Side-chain changes in a nanobody designed against IbaG

A helix-borne histidine, able both to pack against rings and to form hydrogen bonds, distinguished the site studied on the acid stress protein IbaG from Chlamydiota. The site combined a helical face, bearing apolar and charged side chains, with the edge of a β-sheet.

Target sequence: MSIILEIKKTLKCALPDSEIYILDPRNDQTHLEAIVISPLFINLSLVKQHRIVMQPLNEHFKEGLHALALKTYTPDEWKKRQKDGD

Starting nanobody (VHH): QVQLQESGGGTVQPGGSLKLSCSAAPESGSSIFLMGWFRQAPGQEREFVAGIDWSDGSAYYADSVKGRFTISRDNAMNAVYLQMNSVKAEDTAVYYCAALFLSLDDGEYVYKWYWGQGTQVTVSS

Predicted structure:
Amino acid sequence: MSIILEIKKTLKCALPDSEIYILDPRNDQTHLEAIVISPLFINLSLVKQHRIVMQPLNEHFKEGLHALALKTYTPDEWKKRQKDGD
Amino acid sequence: QVQLQESGGGTVQPGGSLKLSCSAAPESGSSIFLMGWFRQAPGQEREFVAGIDWSDGSAYYADSVKGRFTISRDNAMNAVYLQMNSVKAEDTAVYYCAALFLSLDDGEYVYKWYWGQGTQVTVSS
Repeated sequence: MSIILEIKKTLKCALPDSEIYILDPRNDQTHLEAIVISPLFINLSLVKQHRIVMQPLNEHFKEGLHALALKTYTPDEWKKRQKDGD
Repeated sequence: QVQLQESGGGTVQPGGSLKLSCSAAPESGSSIFLMGWFRQAPGQEREFVAGIDWSDGSAYYADSVKGRFTISRDNAMNAVYLQMNSVKAEDTAVYYCAALFLSLDDGEYVYKWYWGQGTQVTVSS
């Protein structure tokens, strides 16, 4: 299973109602970007949103993943961003 | 460059206690987000043991060690400690310090994983 699929699986288990996009812009499987959209982020600080995402990843990944750039959104924030384009 | 230095491993009798230490030498412009411990026994996958959220000091434990191990930190020293009590044969493993660092790079939040070299803990009669 690719690391992208493993990350999606891990996050989907921790955040069942989320949308998860994982990008590998360097095509190296070690420096990834993630966008996570979840209703659980509503009324949470950015730090708490990022903790919700990063804690399960840190607990489940042992090696191989070196860096992850992370963006989190509520569903409403994501919908607003989509109106402005890609 | 971030460097992690572990110490405190050794041999301990079942039911005994041992304390592990790890310190981080952080890079300018980055901060600790999560820090903690993993372990790997021969023929097993590396597994999570315990961690601390650096923002509020909240501790997290694997079910297998809850009630027996306590993780703590020293903010000034960028250090994390694992107090291992009531140890069992199943706790025999190489223990790795791990840190997740956060930096802000061109408006993006970037998390990087760092690992120590490991320290051996052996529980034997």

Structures and changes in binding were all computed, and none was measured at the bench. Residues were numbered sequentially along each chain, without an antibody scheme. Every variant mutated the binder and was compared with the template, the best design up to that point.

In the starting model, the binder's CDR3 ran along the sheet edge, with Tyr109, Tyr111 and Trp113 forming backbone hydrogen bonds to target Leu70, Leu68 and His66, respectively. CDR1 and CDR2 faced the helical surface, while framework residues met target Glu59, Lys62 and Glu63.

(1) With p.Phe33Tyr + p.Asp53Leu + p.Ser55Asp + p.Glu108Thr, predicted affinity rose, and the variant became the template. In CDR2, the salt bridge to target Arg51 passed from position 53 to the new Asp55, while Leu53 packed against that arginine. Thr108 in CDR3 gave up a salt bridge to target Lys71 but packed against it and Ala69, and no longer placed a negative charge near target Glu33. Tyr33 in CDR1 only grazed the helix on which phenylalanine had rested. Relief of charge repulsion may have helped, although no mutation was isolated.

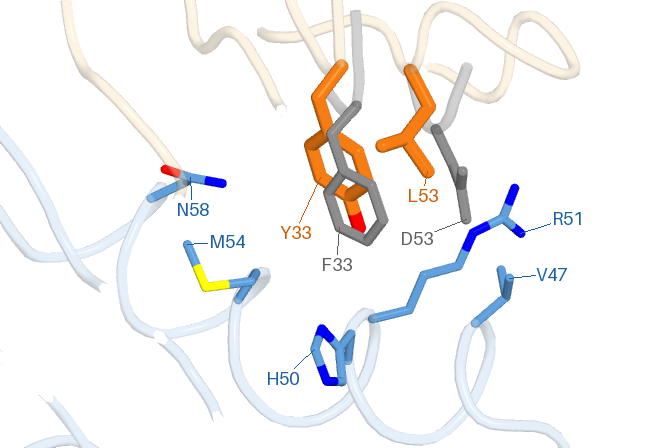
Mutations p.Phe33Tyr + p.Asp53Leu, with old side chains in gray, new ones in orange, and target residues including His50, Arg51 and Met54 in blue. In every panel, a dashed line is a polar contact in that particular model; the description keeps to bonds found in a majority of the models.

(2) The combination p.Tyr33Trp + p.Thr108Arg + p.Tyr109Phe + p.Lys112Leu weakened the modelled interaction and was not kept. Trp33 lay against target Arg51, and Arg108 traded threonine's packing for a salt bridge with target Glu33. Phe109 and Leu112 preserved their predecessors' contacts. Binder Trp113, however, lost its hydrogen bond to target Asn58 and its contact with Ala67, which may have outweighed the new charge pair.

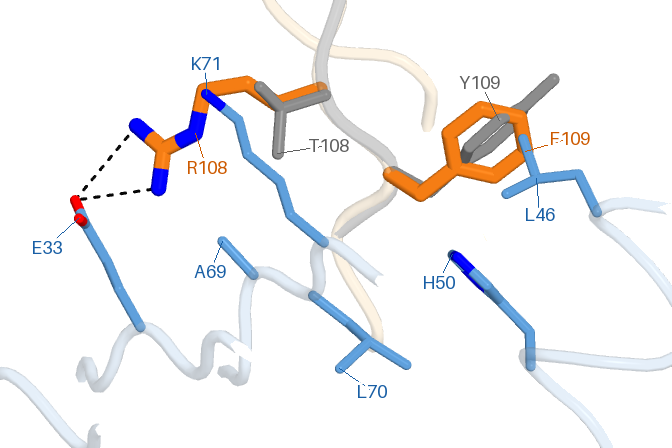
Mutations p.Tyr109Phe + p.Thr108Arg beside target Glu33, Leu46, His50 and Lys71.

(3) For p.Tyr60Gly + p.Leu100Gly + p.Tyr111Phe + p.Tyr114Asn, the predicted loss was large. In the template, Tyr111 hydrogen-bonded to target His50 and packed among His50, Met54 and Leu70, while binder Tyr60 and Tyr114 touched target Gln55 and His66. Phenylalanine lacks the hydroxyl for that bond, and glycines can loosen loops, but the variant could not be placed reliably, so the cause remained uncertain.

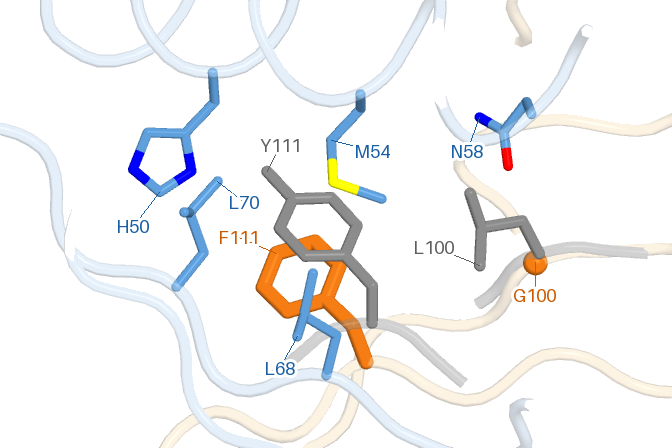
Mutations p.Tyr111Phe + p.Leu100Gly, overlaid on the template's pose near target His50, Met54 and Asn58.

(4) The mutation p.Phe101Ile strengthened the modelled interaction and was carried forward. Neither side chain at this CDR3 position made steady contact with the target. Elsewhere, binder Tyr33 settled against target Met54 and Asn58, hydrogen-bonding to the latter, while framework salt bridges to target Lys62 and Glu63 disappeared. Binder Leu100 and Tyr111 now also reached target Phe61. The effect was presumably indirect, through the way the loops sat.

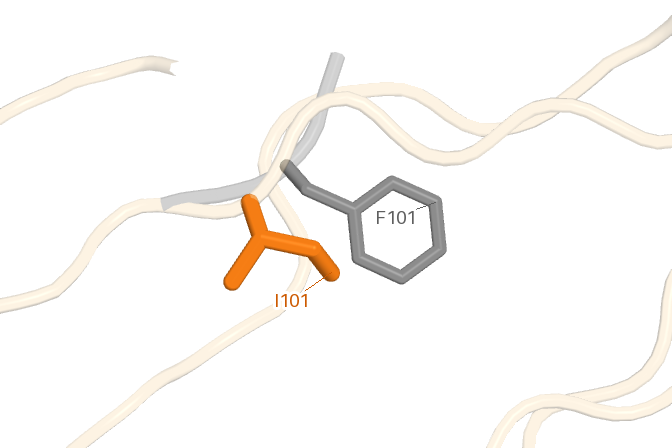
Mutation p.Phe101Ile, with no target residue near enough to be drawn.

(5) After p.Leu53Met + p.Thr108Asp + p.Tyr109Leu + p.Tyr111Phe, computed binding went down sharply, and the template stood. No dependable model of the complex emerged. The variant removed the hydroxyl that Tyr111 offered to target His50 and returned an acid to position 108, where glutamate had lain near target Glu33. Either change could have contributed.

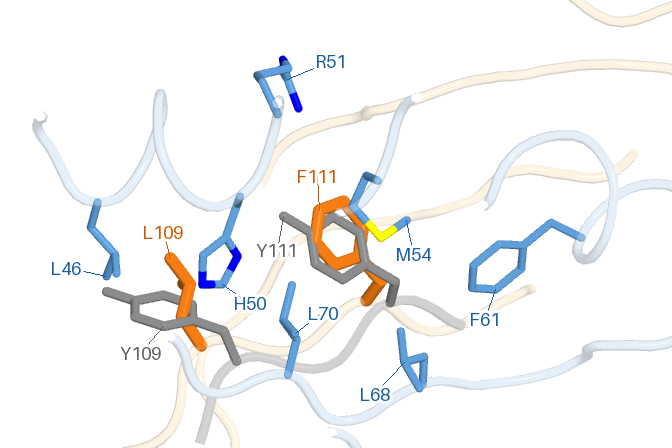
Mutations p.Tyr111Phe + p.Tyr109Leu in the template's pose, with target Leu46, His50, Met54 and Phe61.

(6) The variant p.Tyr109Ala + p.Tyr111Trp was expected to be a much weaker binder. Alanine could scarcely cover target Leu46 and His50 as Tyr109 had, and tryptophan may have been too bulky for the space among target His50, Met54, Phe61 and Leu70. Both explanations were inferred from the template, since the variant's placement was uncertain.

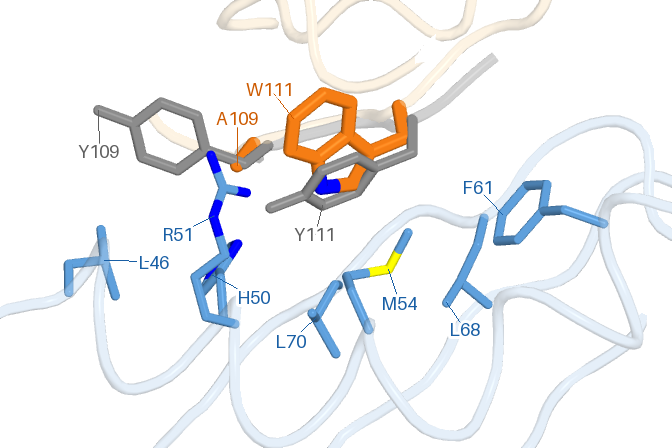
Mutations p.Tyr111Trp + p.Tyr109Ala, superposed on the template beside target Leu46, His50, Phe61 and Leu70.

(7) With p.Leu100Ala, predicted affinity fell steeply. Leucine had packed against target Phe61, whereas alanine made no lasting contact. Binder Tyr111 also lost touch with Phe61, and Trp113 lost its hydrogen bond to that residue's backbone. A restored salt bridge between binder Arg46 and target Glu63 did not compensate. This single mutation suggested that leucine's bulk held together a hydrophobic cluster around Phe61.

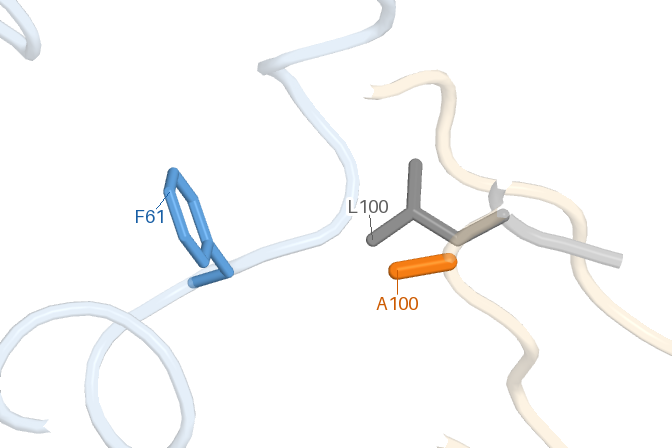
Mutation p.Leu100Ala next to target Phe61.

(8) The set p.Asp55Glu + p.Tyr60Asn + p.Leu100Met + p.Tyr111Asn brought a large predicted loss. Glutamate kept the charge that had paired with target Arg51, and methionine the apolar character suited to target Phe61. Asparagine at 111 was polar but lacked the ring that had lain against target Met54 and its neighbours. That was a plausible cause, though no trustworthy structure was available to check it.

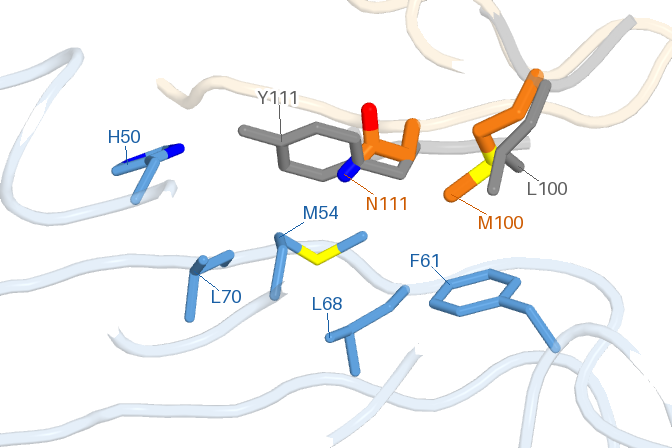
Mutations p.Tyr111Asn + p.Leu100Met on the template's pose, with target His50, Met54 and Phe61.

(9) For p.Tyr60Leu + p.Leu100Asn + p.Tyr111His + p.Lys112Phe, computed binding went down. His111 retained the backbone bond to target Leu68 and contact with Met54, but no longer engaged His50, Phe61 or Leu70. Asn100 left target Phe61 and hydrogen-bonded to Asn58, from which binder Tyr33 withdrew. Phe112 added contact with target His66, apparently too little to offset the thinner hydrophobic packing.

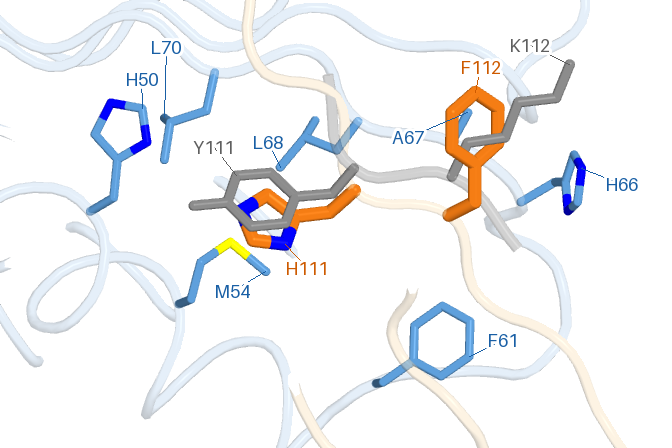
Mutations p.Tyr111His + p.Lys112Phe among target His50, Met54, His66 and Ala67.

(10) The combination p.Leu53Glu + p.Ala59Thr + p.Ser103Gly + p.Asp105Glu left predicted affinity essentially unchanged, and the template was retained. Glu53 hydrogen-bonded to target Asn58, which leucine had only brushed. The other mutated positions had no steady target contact before or after. An exposed hydrogen bond may add little, because it replaces bonds to water.

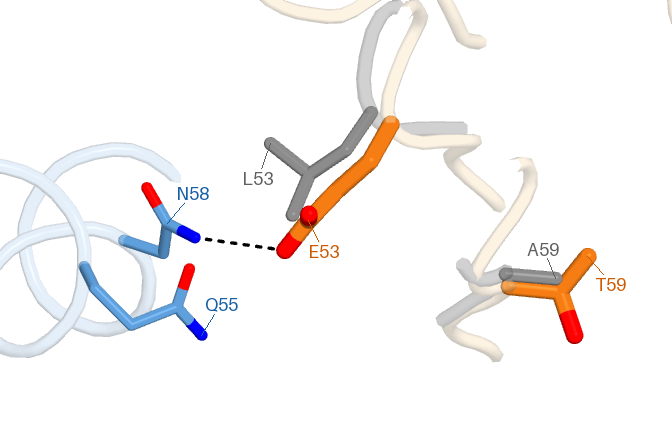
Mutations p.Leu53Glu + p.Ala59Thr near target Gln55 and Asn58.

(11) With p.Val110Lys + p.Tyr111Val, the modelled interaction became far weaker. A long, charged side chain replaced the valine resting on target Ala69, and a short, branched one replaced the tyrosine reaching target His50 and Phe61. Both could have disturbed packing along the sheet edge, but the new contacts could not be established.

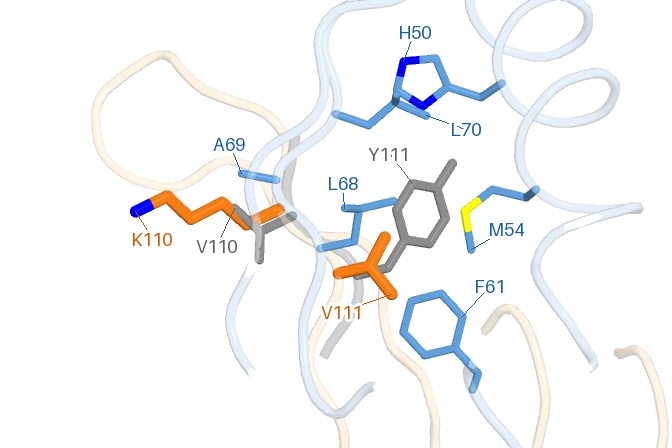
Mutations p.Tyr111Val + p.Val110Lys, overlaid on the template near target His50, Phe61 and Ala69.

(12) Following p.Tyr33Ser + p.Leu100Met + p.Tyr109Gly + p.Tyr111Phe, predicted affinity dropped greatly. The variant lacked the rings that had covered target Met54 and Asn58 from position 33, and target Leu46 and His50 from position 109, as well as the Tyr111 hydroxyl. It yielded no reliable complex, and these losses could not be separated.

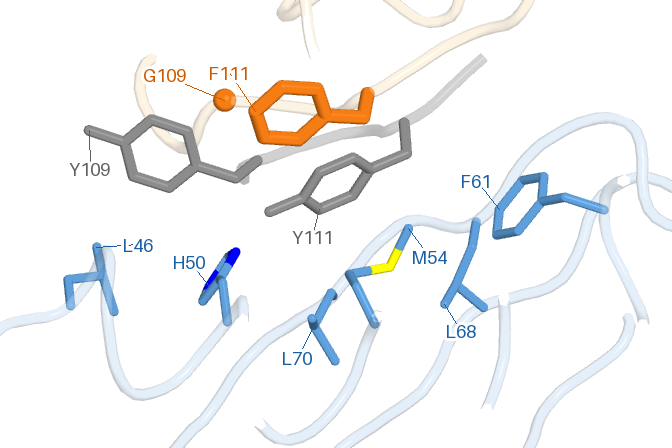
Mutations p.Tyr111Phe + p.Tyr109Gly in the template's pose, beside target Leu46, His50 and Leu70.

(13) The pair p.Leu34Met + p.Tyr60Ser gave a predicted gain and entered the template. In CDR1, Met34 packed against target Asn58, where leucine had made no steady contact. In CDR2, Ser60 hydrogen-bonded to target Lys62, replacing a tyrosine that had merely skimmed Asn58 and Lys62. A flexible side chain and a small polar one may each have fitted this surface better, though their shares were unresolved.

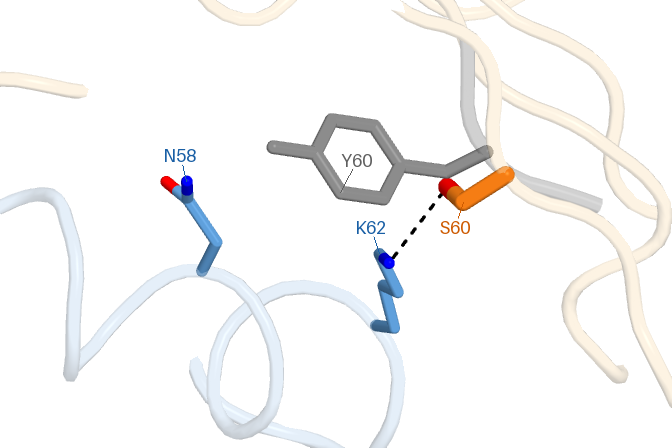
Mutation p.Tyr60Ser with target Asn58 and Lys62.

(14) With p.Tyr109Leu, computed binding stayed about level, so tyrosine remained. Leucine likewise packed against target Leu46 and His50 and kept the backbone bond to Leu70. The position therefore seemed to need apolar bulk more than an aromatic ring or a hydroxyl.

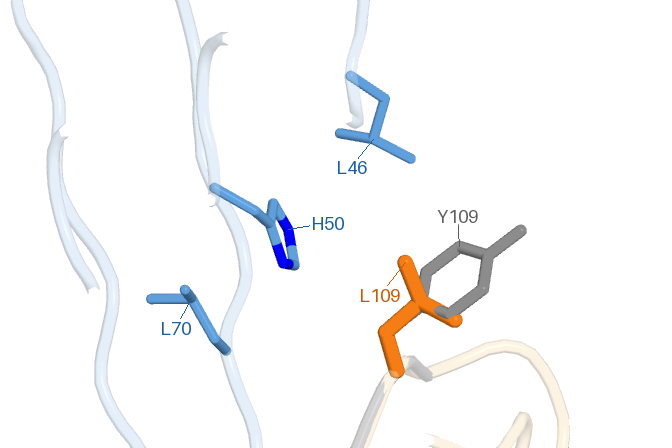
Mutation p.Tyr109Leu against target Leu46, His50 and Leu70.

(15) The variant p.Ser60Ala + p.Tyr111Val was expected to bind far more weakly. It removed the hydroxyls that had bonded to target Lys62 and His50, together with the ring at 111, and no credible arrangement of the complex was obtained. The result resembled that of variant 11, pointing to the shared valine without isolating it.

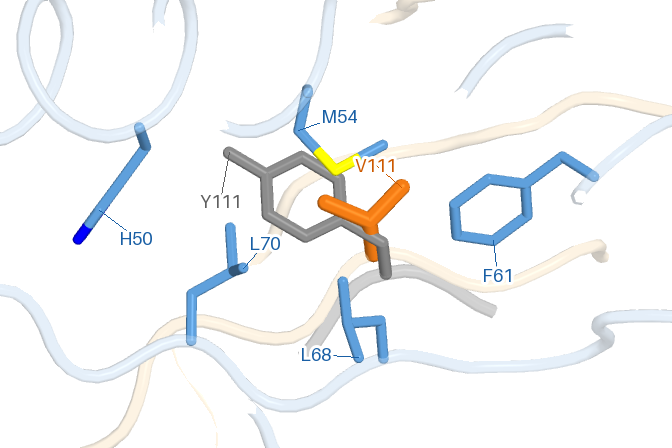
Mutation p.Tyr111Val, superposed on the template among target His50, Met54, Phe61 and Leu70.

(16) The mutation p.Leu53Gln produced neither a clear predicted gain nor a loss and was not adopted. Glutamine turned a glancing contact with target Asn58 into a hydrogen bond. As with glutamate in variant 10, this bond appeared to add little.

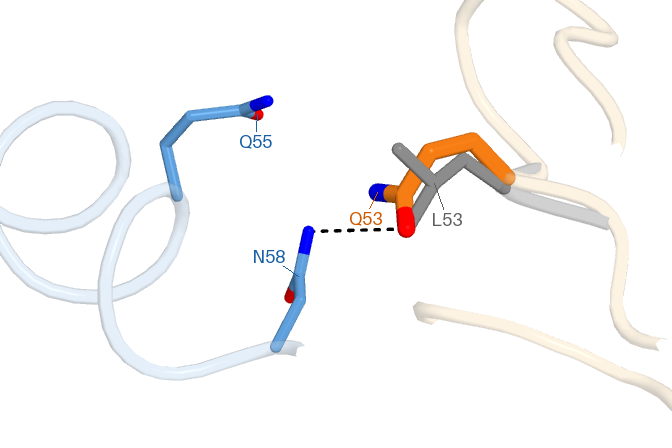
Mutation p.Leu53Gln beside target Gln55 and Asn58.

(17) After p.Leu53Met, the modelled interaction was about as strong as before, and leucine stayed. Methionine, like leucine, only brushed target Asn58, consistent with a tolerant peripheral position. Together with variant 14, this suggested that the predicted loss in variant 5 arose at position 108, 111 or both, although the templates differed.

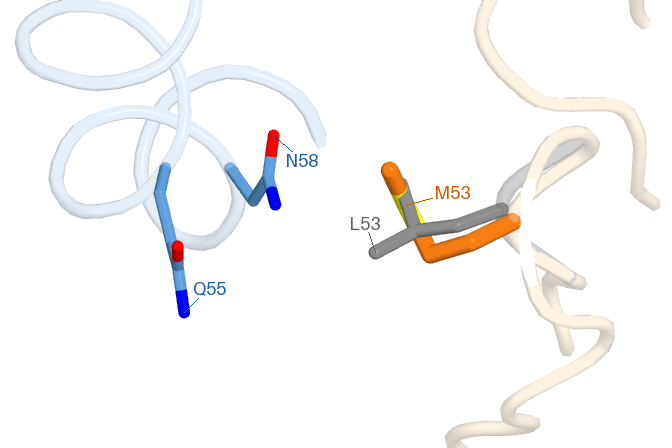
Mutation p.Leu53Met near target Gln55 and Asn58.

The best design overall was variant 13, which carried p.Phe33Tyr + p.Leu34Met + p.Asp53Leu + p.Ser55Asp + p.Tyr60Ser + p.Phe101Ile + p.Glu108Thr. Its interface was modelled with confidence, and it was expected to be a far stronger binder than the starting nanobody.

Final sequence: QVQLQESGGGTVQPGGSLKLSCSAAPESGSSIYMMGWFRQAPGQEREFVAGILWDDGSASYADSVKGRFTISRDNAMNAVYLQMNSVKAEDTAVYYCAALILSLDDGTYVYKWYWGQGTQVTVSS

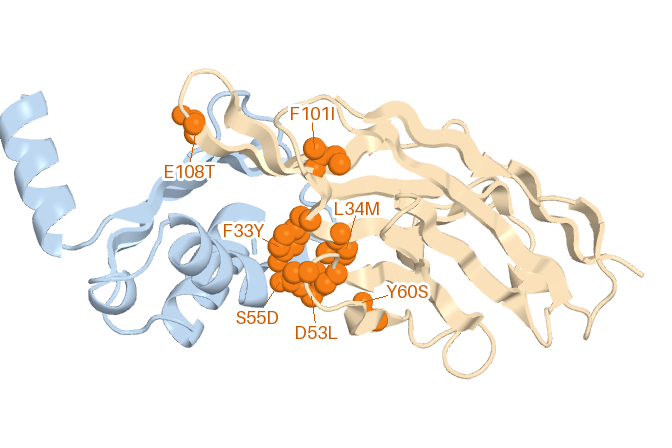
The final complex, with the target in pale blue, the binder in pale orange and side chains differing from the start as orange spheres.

Against this target, the predictions favored a CDR3 that paired its backbone with the sheet edge through positions 109, 111 and 113 and laid hydrophobic side chains against the helical face. They favored tyrosine at 111, bonding to target His50 while packing against Met54, Phe61 and Leu70, and leucine at 100, which joined the unmutated Trp113 against target Phe61. Tyrosine or leucine served at 109, and leucine, glutamine or methionine at 53. Around this core, predicted gains accompanied Tyr33 and Met34 at target Asn58, Asp55 at target Arg51, Ser60 at target Lys62 and a neutral Thr108, all introduced in combinations. Ile101 helped on its own, without steady target contact.

The predictions argued against shortening Leu100 to alanine and against replacing Tyr111. Although that tyrosine was never mutated alone, every variant lacking it lost predicted affinity, and new salt bridges or hydrogen bonds at the periphery did not make up for lost packing in the core.